Scientist: How does an antibody grip a helical surface where lysines and acidic side chains crowd around exposed phenylalanines? That is the problem posed by this site on acyl carrier protein phosphodiesterase from Methanococcus.

The target sequence, possibly a single domain, is: MPNLYSHLVLSKIFLEKERLNVNENLDMNNFYFGACVPDIGYFSGIERKITHFYESNPEDLFENRTFFEKSFLKGYKLHIHLDNIWKYEIRLKNNISIEKNAKIYNYFDSFLENRFDVKIDSFKSYIFKGECKFLKKLNIEEDTCKNWKKTAFYTVSDFQLNEKYQKIIDSYLKILKIS

The starting heavy and light variable domains are: VH: EVQLVESGGGLIQPGGSLRLSCVVSGFTLDGYLMSWIRQAPGKGLEWVSVILPRGGTIYADSVKGRFTISRDSSQNTLYLQMNSLRAEDTAVYYCARDNVSSTAWGQGTLVTVSS VL: DIQMTQSPSPLSASVGDRVTITCQASQDVYDYLNWYQQKPGKAPKLLIHDAKKLAAGVPSRFSGSGSGTDFTFTISSLQPEDIATYYCQQEVTPPFTFGGGTKVEIK

The predicted pose of the binder on its target:
């Protein structure tokens, strides 16, 4: 599962590609908030099968009526999509252990920062302005959500090329059609 | 109902080690952000460290590499292992449950680092 | 790290005075700002969270305002029991830094 930074950067790239093909207005706060919030389960203890909707769809739980709700849901679904591609096309196909997978995620963060020059702090306003009320459907209290936001951000490590990890990352980026 | 009680403070020489304990009651430790904050005599508050509900840890630069926050969930106890102590580590050390509207603090334990 | 600058420090005022303490953050902290009161020999007590929200049991003479980088803490009518040191704290990004404190004294 890619780290928070990688999800945010990939979501930005994905949205930019869509804007070239479709002119769609989004609430950026709730879009980026939705794009990183499925990982709140590591903080709150809610099971991954629930936060990532293994046996259902986010549309079955979250409201999808307002501009803000649609933006949140779009980000949420994109997060799940990116995680599923990594799991089934990268991690399982390459027999990557959970421990090695975490190291590759940190490498991927550093690669994306070096390649695209996007700082994690540029997303901070979106995440802190994202609406915690949407998480009530997951039985996540507002105080829990706000506490998660406080600790969600970190320092991305300096990039140092690792050719083995780079091959894995290149395979993922190829599937996502990102250069 | 919520209580936090620190212990393990005392007098230690520079270069020494101490382990602080914080026994909690009225809540389950694993569900919350748990922090150490310190206050040197006559000085302001300085945030030291936090342990996340799932075990991730973050430290102030002034203590990174020397201090280790940890917990024992079965005993509802938070720990701060302090190594390579320096005179500037002399402070009252507080543990806290950081929970936005209902943040709670212990009464503190004094650590004095002096030759 | 986000630096928190409090002023004034110290502050002297008479009983009944309106007391104002400011806190400036070096970066946007949105509304993730706490105000604490600390009396000598005691642990800090949370007065205000989320910049403006009064903690349970805190008297209504205490208030907070501001967002972003500039914050104000106000005691509308200073009481003798309000002699303490007051701290702001940001909780956006670790380290969750405190301001330097403002010691409030009675003239």

Colleague: Charged groups need partners to repay the water they lose, while rings and the hydrocarbon stems of lysines offer nonpolar surface. Every structure and change in binding here is predicted, not measured. Numbering is sequential along each chain, and residues marked heavy or light are the antibody's; the rest are the target's.

Scientist: What do heavy N99W and V100Q do in CDR-H3?

Colleague: That candidate scores far above the start and becomes the incumbent. Heavy N99 hydrogen-bonds to N147, whereas tryptophan spreads across F43, D143, T144 and N147. Glutamine keeps valine's contact with D143, reaches K146 and hydrogen-bonds to K150. Broader coverage probably helps, though the mutations share the credit.

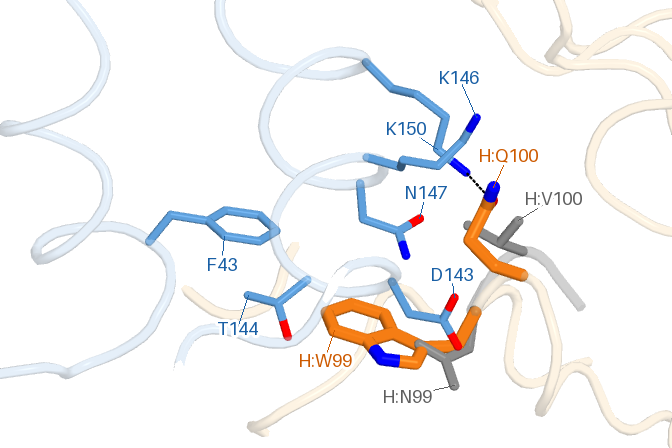
Heavy N99W and V100Q near F43, D143, N147 and K150, with old side chains gray, new ones orange and target residues blue. The close-ups each come from a single predicted structure, whose polar contacts are dashed; a bond that most other predictions lack is treated as absent in the text.

Scientist: With those carried forward, what about light Y32F in CDR-L1 and V92L in CDR-L3?

Colleague: It is predicted to bind far worse. Phenylalanine still lies against F128, K146 and K150, but lacks tyrosine's hydrogen bond to the K146 backbone. Leucine meets F128 as valine does, and light T93 loses its bond to K124. Those missing bonds may explain the drop.

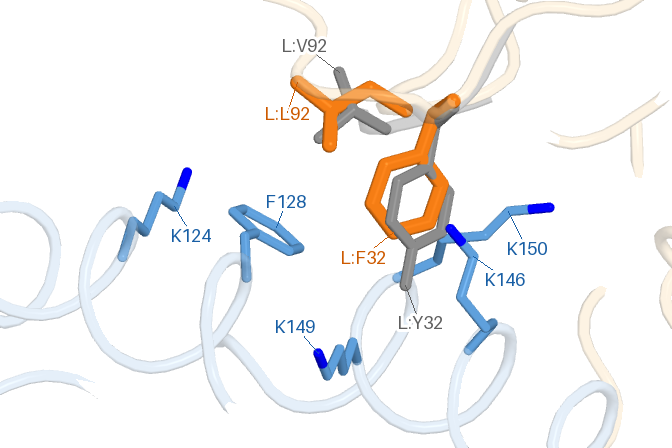
Light Y32F and V92L beside K124, F128, K146 and K150.

Scientist: And heavy L33D in CDR-H1 with light D31F in CDR-L1?

Colleague: Far below the incumbent, with no reliable placement on the target. Heavy L33 rests on N147 and T151, where a carboxylate could be costly to bury, and phenylalanine cannot replace light D31's salt bridge to K146.

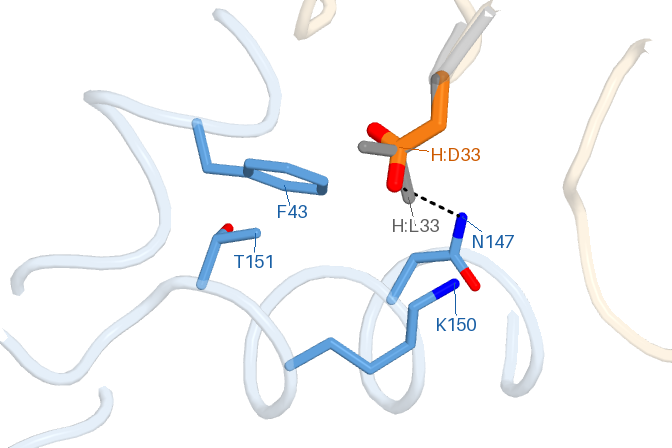
Heavy L33D beside F43, N147, K150 and T151.

Scientist: Suppose heavy W99I accompanies light Y32F.

Colleague: Predicted binding is much worse, and the arrangement is too uncertain to read. Isoleucine is hydrophobic but probably cannot span F43 to N147 like tryptophan, and light 32 again lacks its hydroxyl.

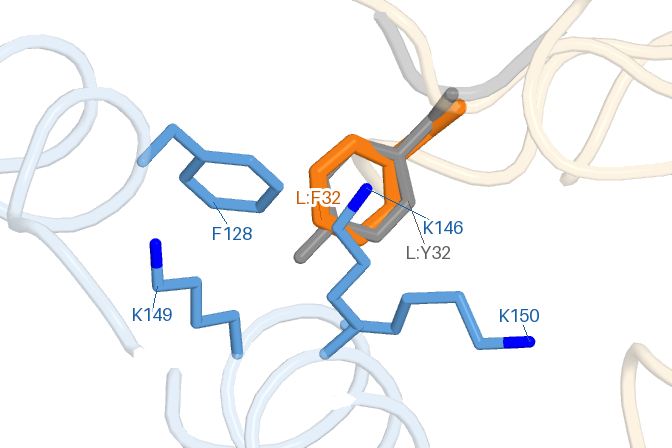
Light Y32F beside F128, K146, K149 and K150.

Scientist: How about heavy D98Q in CDR-H3 and light Y30A in CDR-L1?

Colleague: The pair scores far below the incumbent. Glutamine gives up the salt bridge to K150 and only grazes N147. Alanine trades tyrosine's cover of S125, F128 and K129 for a faint touch on F128. A new bridge from light D28 to K129 apparently cannot compensate.

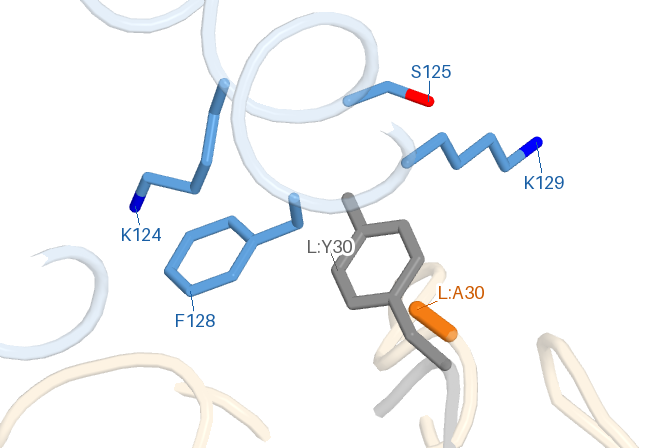
Light Y30A beside K124, S125, F128 and K129.

Scientist: What happens with heavy S101K in CDR-H3 and light Y30W?

Colleague: It scores much lower, without a trustworthy docking. Heavy S101 hydrogen-bonds to D143 through both side chain and backbone. Lysine complements that charge but may be too long, while tryptophan may overfill tyrosine's place by F128.

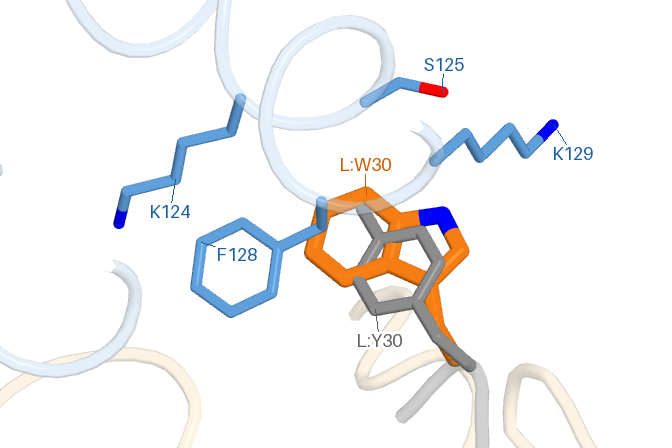
Light Y30W beside K124, S125, F128 and K129.

Scientist: Take heavy R54E in CDR-H2 with light Y32R.

Colleague: This one is predicted to bind far worse, and its position is unresolved. Heavy R54 contacts Y42 and bonds to its backbone, which glutamate is poorly equipped to do. Arginine at light 32 would bring positive charge near K146 and K150.

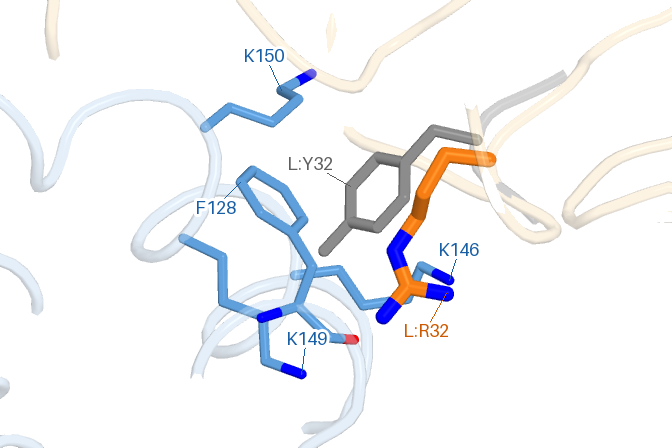
Light Y32R laid onto the incumbent's pose, beside F128, K146, K149 and K150.

Scientist: What of heavy L52W in CDR-H2 and light F96Y in CDR-L3?

Colleague: They score above the incumbent, and both are kept. Tryptophan extends leucine's contact with T151 to K150, while tyrosine stays against K150 as phenylalanine does. Heavy D98 loses its salt bridge to that lysine and heavy Q100 its hydrogen bond, so enclosing the lysine's stem may outweigh pairing its tip.

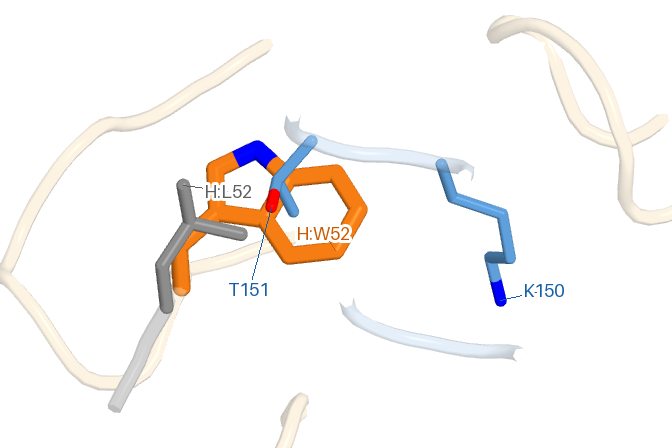
Heavy L52W beside K150 and T151.

Scientist: From there, heavy W52K and W99T?

Colleague: Predicted binding is worse. Lysine keeps T151 and bonds to its backbone but leaves K150. Threonine merely brushes N147, abandoning F43, D143 and T144. Heavy D98 regains its salt bridge, which seems insufficient to replace the rings.

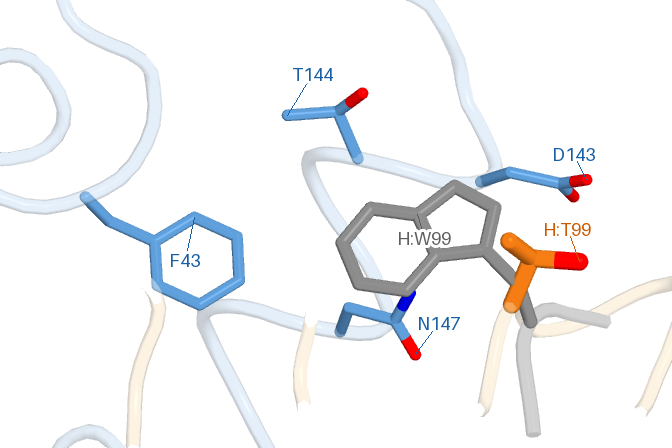
Heavy W99T beside F43, D143, T144 and N147.

Scientist: How does light Y32D fare with light D50N in CDR-L2?

Colleague: It falls far below the incumbent, with no dependable structure. Aspartate might attract the lysines but cannot supply tyrosine's face for F128. Asparagine removes a possible repulsion from D143, but also light D50's salt bridge to K146.

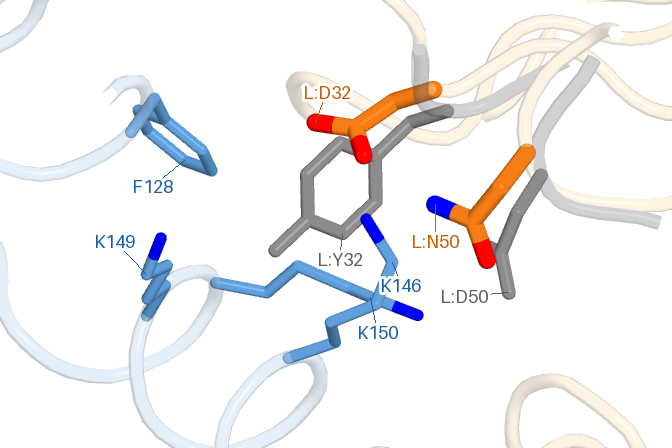
Light Y32D and D50N laid onto the incumbent's pose, near F128, K146 and K150.

Scientist: And light D50N with light Y30W?

Colleague: Also far below, and the binding mode is uncertain. The K146 bridge is again forfeited, and tyrosine's fit by F128 may be disturbed. Neither mutation appears alone, so the blame cannot be divided.

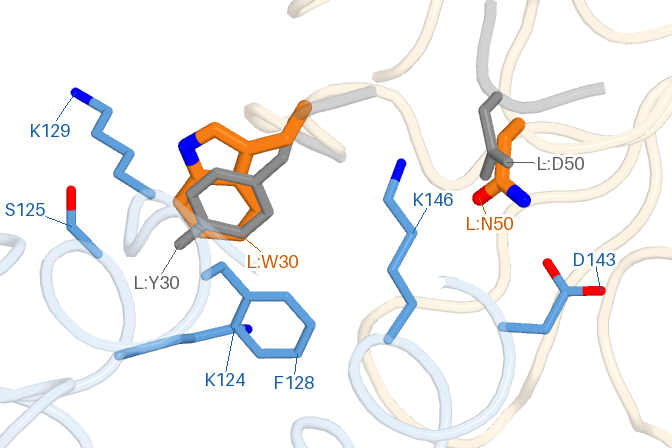
Light Y30W and D50N near S125, F128, K129, D143 and K146.

Scientist: Consider light Y30N with light E91S in CDR-L3.

Colleague: That is predicted to bind worse. Asparagine loses S125 and scarcely reaches F128 and K129. Serine gains a backbone hydrogen bond to K150, which glutamate only skims, so the missing ring is the likelier cause.

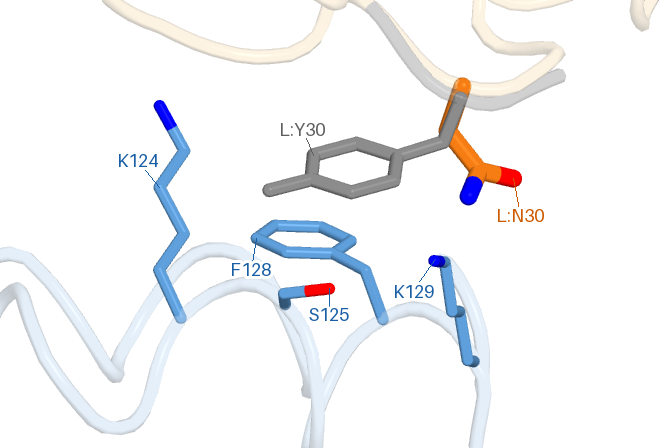
Light Y30N beside K124, S125, F128 and K129.

Scientist: What about light D31E and Y96R?

Colleague: The candidate scores much lower and cannot be placed with confidence. Glutamate keeps the charge that pairs with K146 but changes its reach. Arginine replaces a ring against K150 with a potentially repulsive charge.

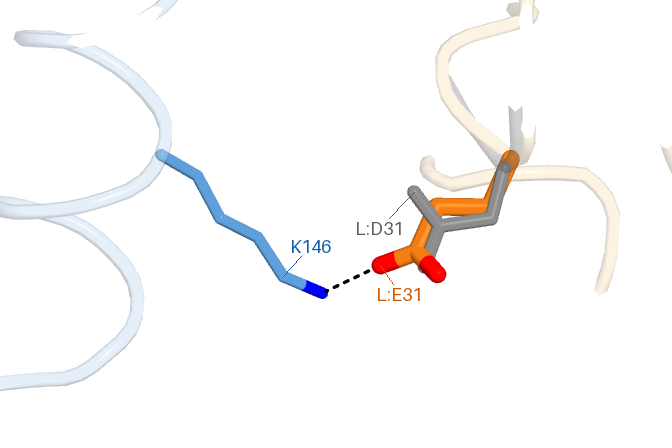
Light D31E beside K146.

Scientist: And light D31E with light K53R in CDR-L2?

Colleague: Far worse predicted binding, again without a credible placement. Both mutations preserve charge, so the original bridges, light D31 to K146 and light K53 to E142, could in principle survive. Side-chain length may matter, but the contacts do not explain so large a loss.

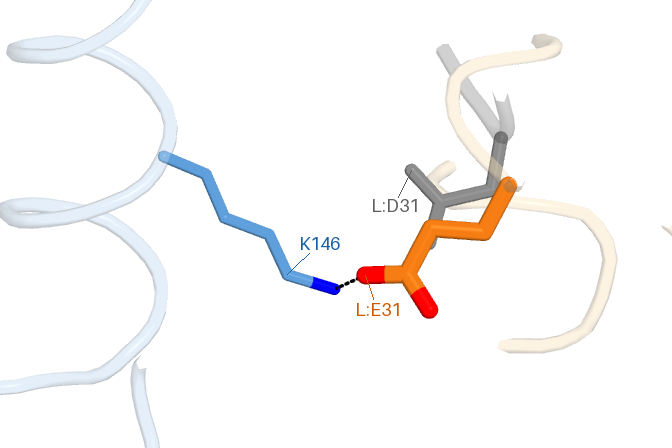
Light D31E beside K146.

Scientist: How do heavy L33T and R54L compare?

Colleague: They score about level with the incumbent, which stays. Threonine hydrogen-bonds to N147, where heavy L33 now makes only glancing contact. Leucine at heavy 54 settles against Y42 and F43, whereas arginine by now just grazes Y42. These gains may be offset by costs the contacts do not show.

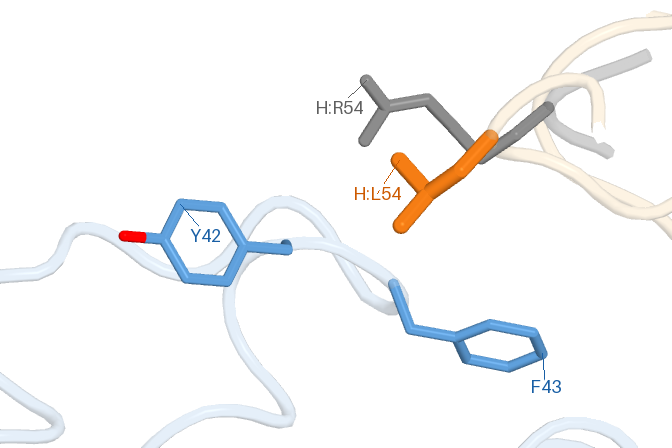
Heavy R54L beside Y42 and F43.

Scientist: What about heavy L33F with light T93E in CDR-L3?

Colleague: This candidate is predicted to bind better and takes over as the incumbent. Phenylalanine lies across N147, K150 and T151, apparently filling space that leucine leaves. Glutamate turns threonine's hydrogen bond with K124 into a salt bridge. Either or both could supply the gain.

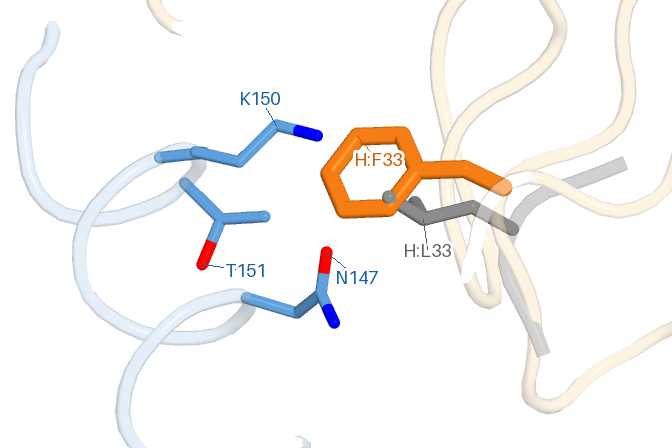
Heavy L33F beside N147, K150 and T151.

Scientist: On that background, heavy S102T in CDR-H3 and light Y32R?

Colleague: It scores far below. Threonine, like serine, hardly meets D143. Arginine retains F128, K146 and the backbone hydrogen bond but loses K150, while heavy S101 loses its backbone bond to D143. This suggests that light 32 needs tyrosine's ring as well as its hydrogen bond.

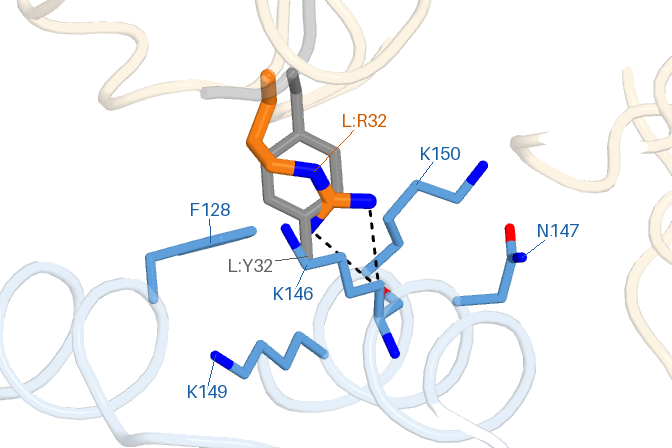
Light Y32R beside F128, K146, N147 and K150.

Scientist: Which design comes out best overall?

Colleague: The one carrying heavy L33F, L52W, N99W and V100Q with light T93E and F96Y. It scores far above the start, with a confidently predicted interface.

Its sequences are: VH: EVQLVESGGGLIQPGGSLRLSCVVSGFTLDGYFMSWIRQAPGKGLEWVSVIWPRGGTIYADSVKGRFTISRDSSQNTLYLQMNSLRAEDTAVYYCARDWQSSTAWGQGTLVTVSS VL: DIQMTQSPSPLSASVGDRVTITCQASQDVYDYLNWYQQKPGKAPKLLIHDAKKLAAGVPSRFSGSGSGTDFTFTISSLQPEDIATYYCQQEVEPPYTFGGGTKVEIK

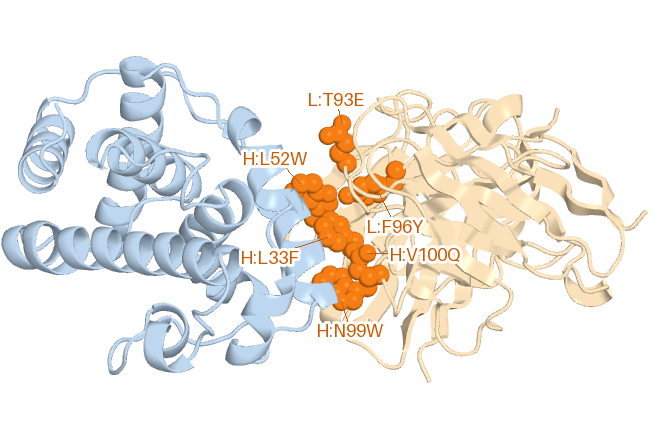
The final complex, with the target pale blue, the antibody pale orange and side chains that differ from the start as orange spheres.

Scientist: So what does this target want from a binder?

Colleague: The predictions favor broad aromatic contact surrounded by well-placed polar partners, although paired mutations leave individual contributions uncertain. On the heavy chain, that means tryptophan at 99 spanning F43 to N147, phenylalanine at 33 and tryptophan at 52 around T151, glutamine at 100 bonding to N147, and a small serine at 101 holding D143.

On the light chain, they favor tyrosine at 30 over F128 and K129, at 32 between F128 and K150 with a bond to the K146 backbone, and at 96 against K150. Aspartates at 31 and 50 pair with K146, glutamate at 93 with K124, and lysine at 53 with E142.

They argue against shrinking those rings, putting positive charge beside K146 or K150, or removing K146's acidic partners. Even conservative swaps deserve caution, since keeping a charge or a ring does not ensure the same fit.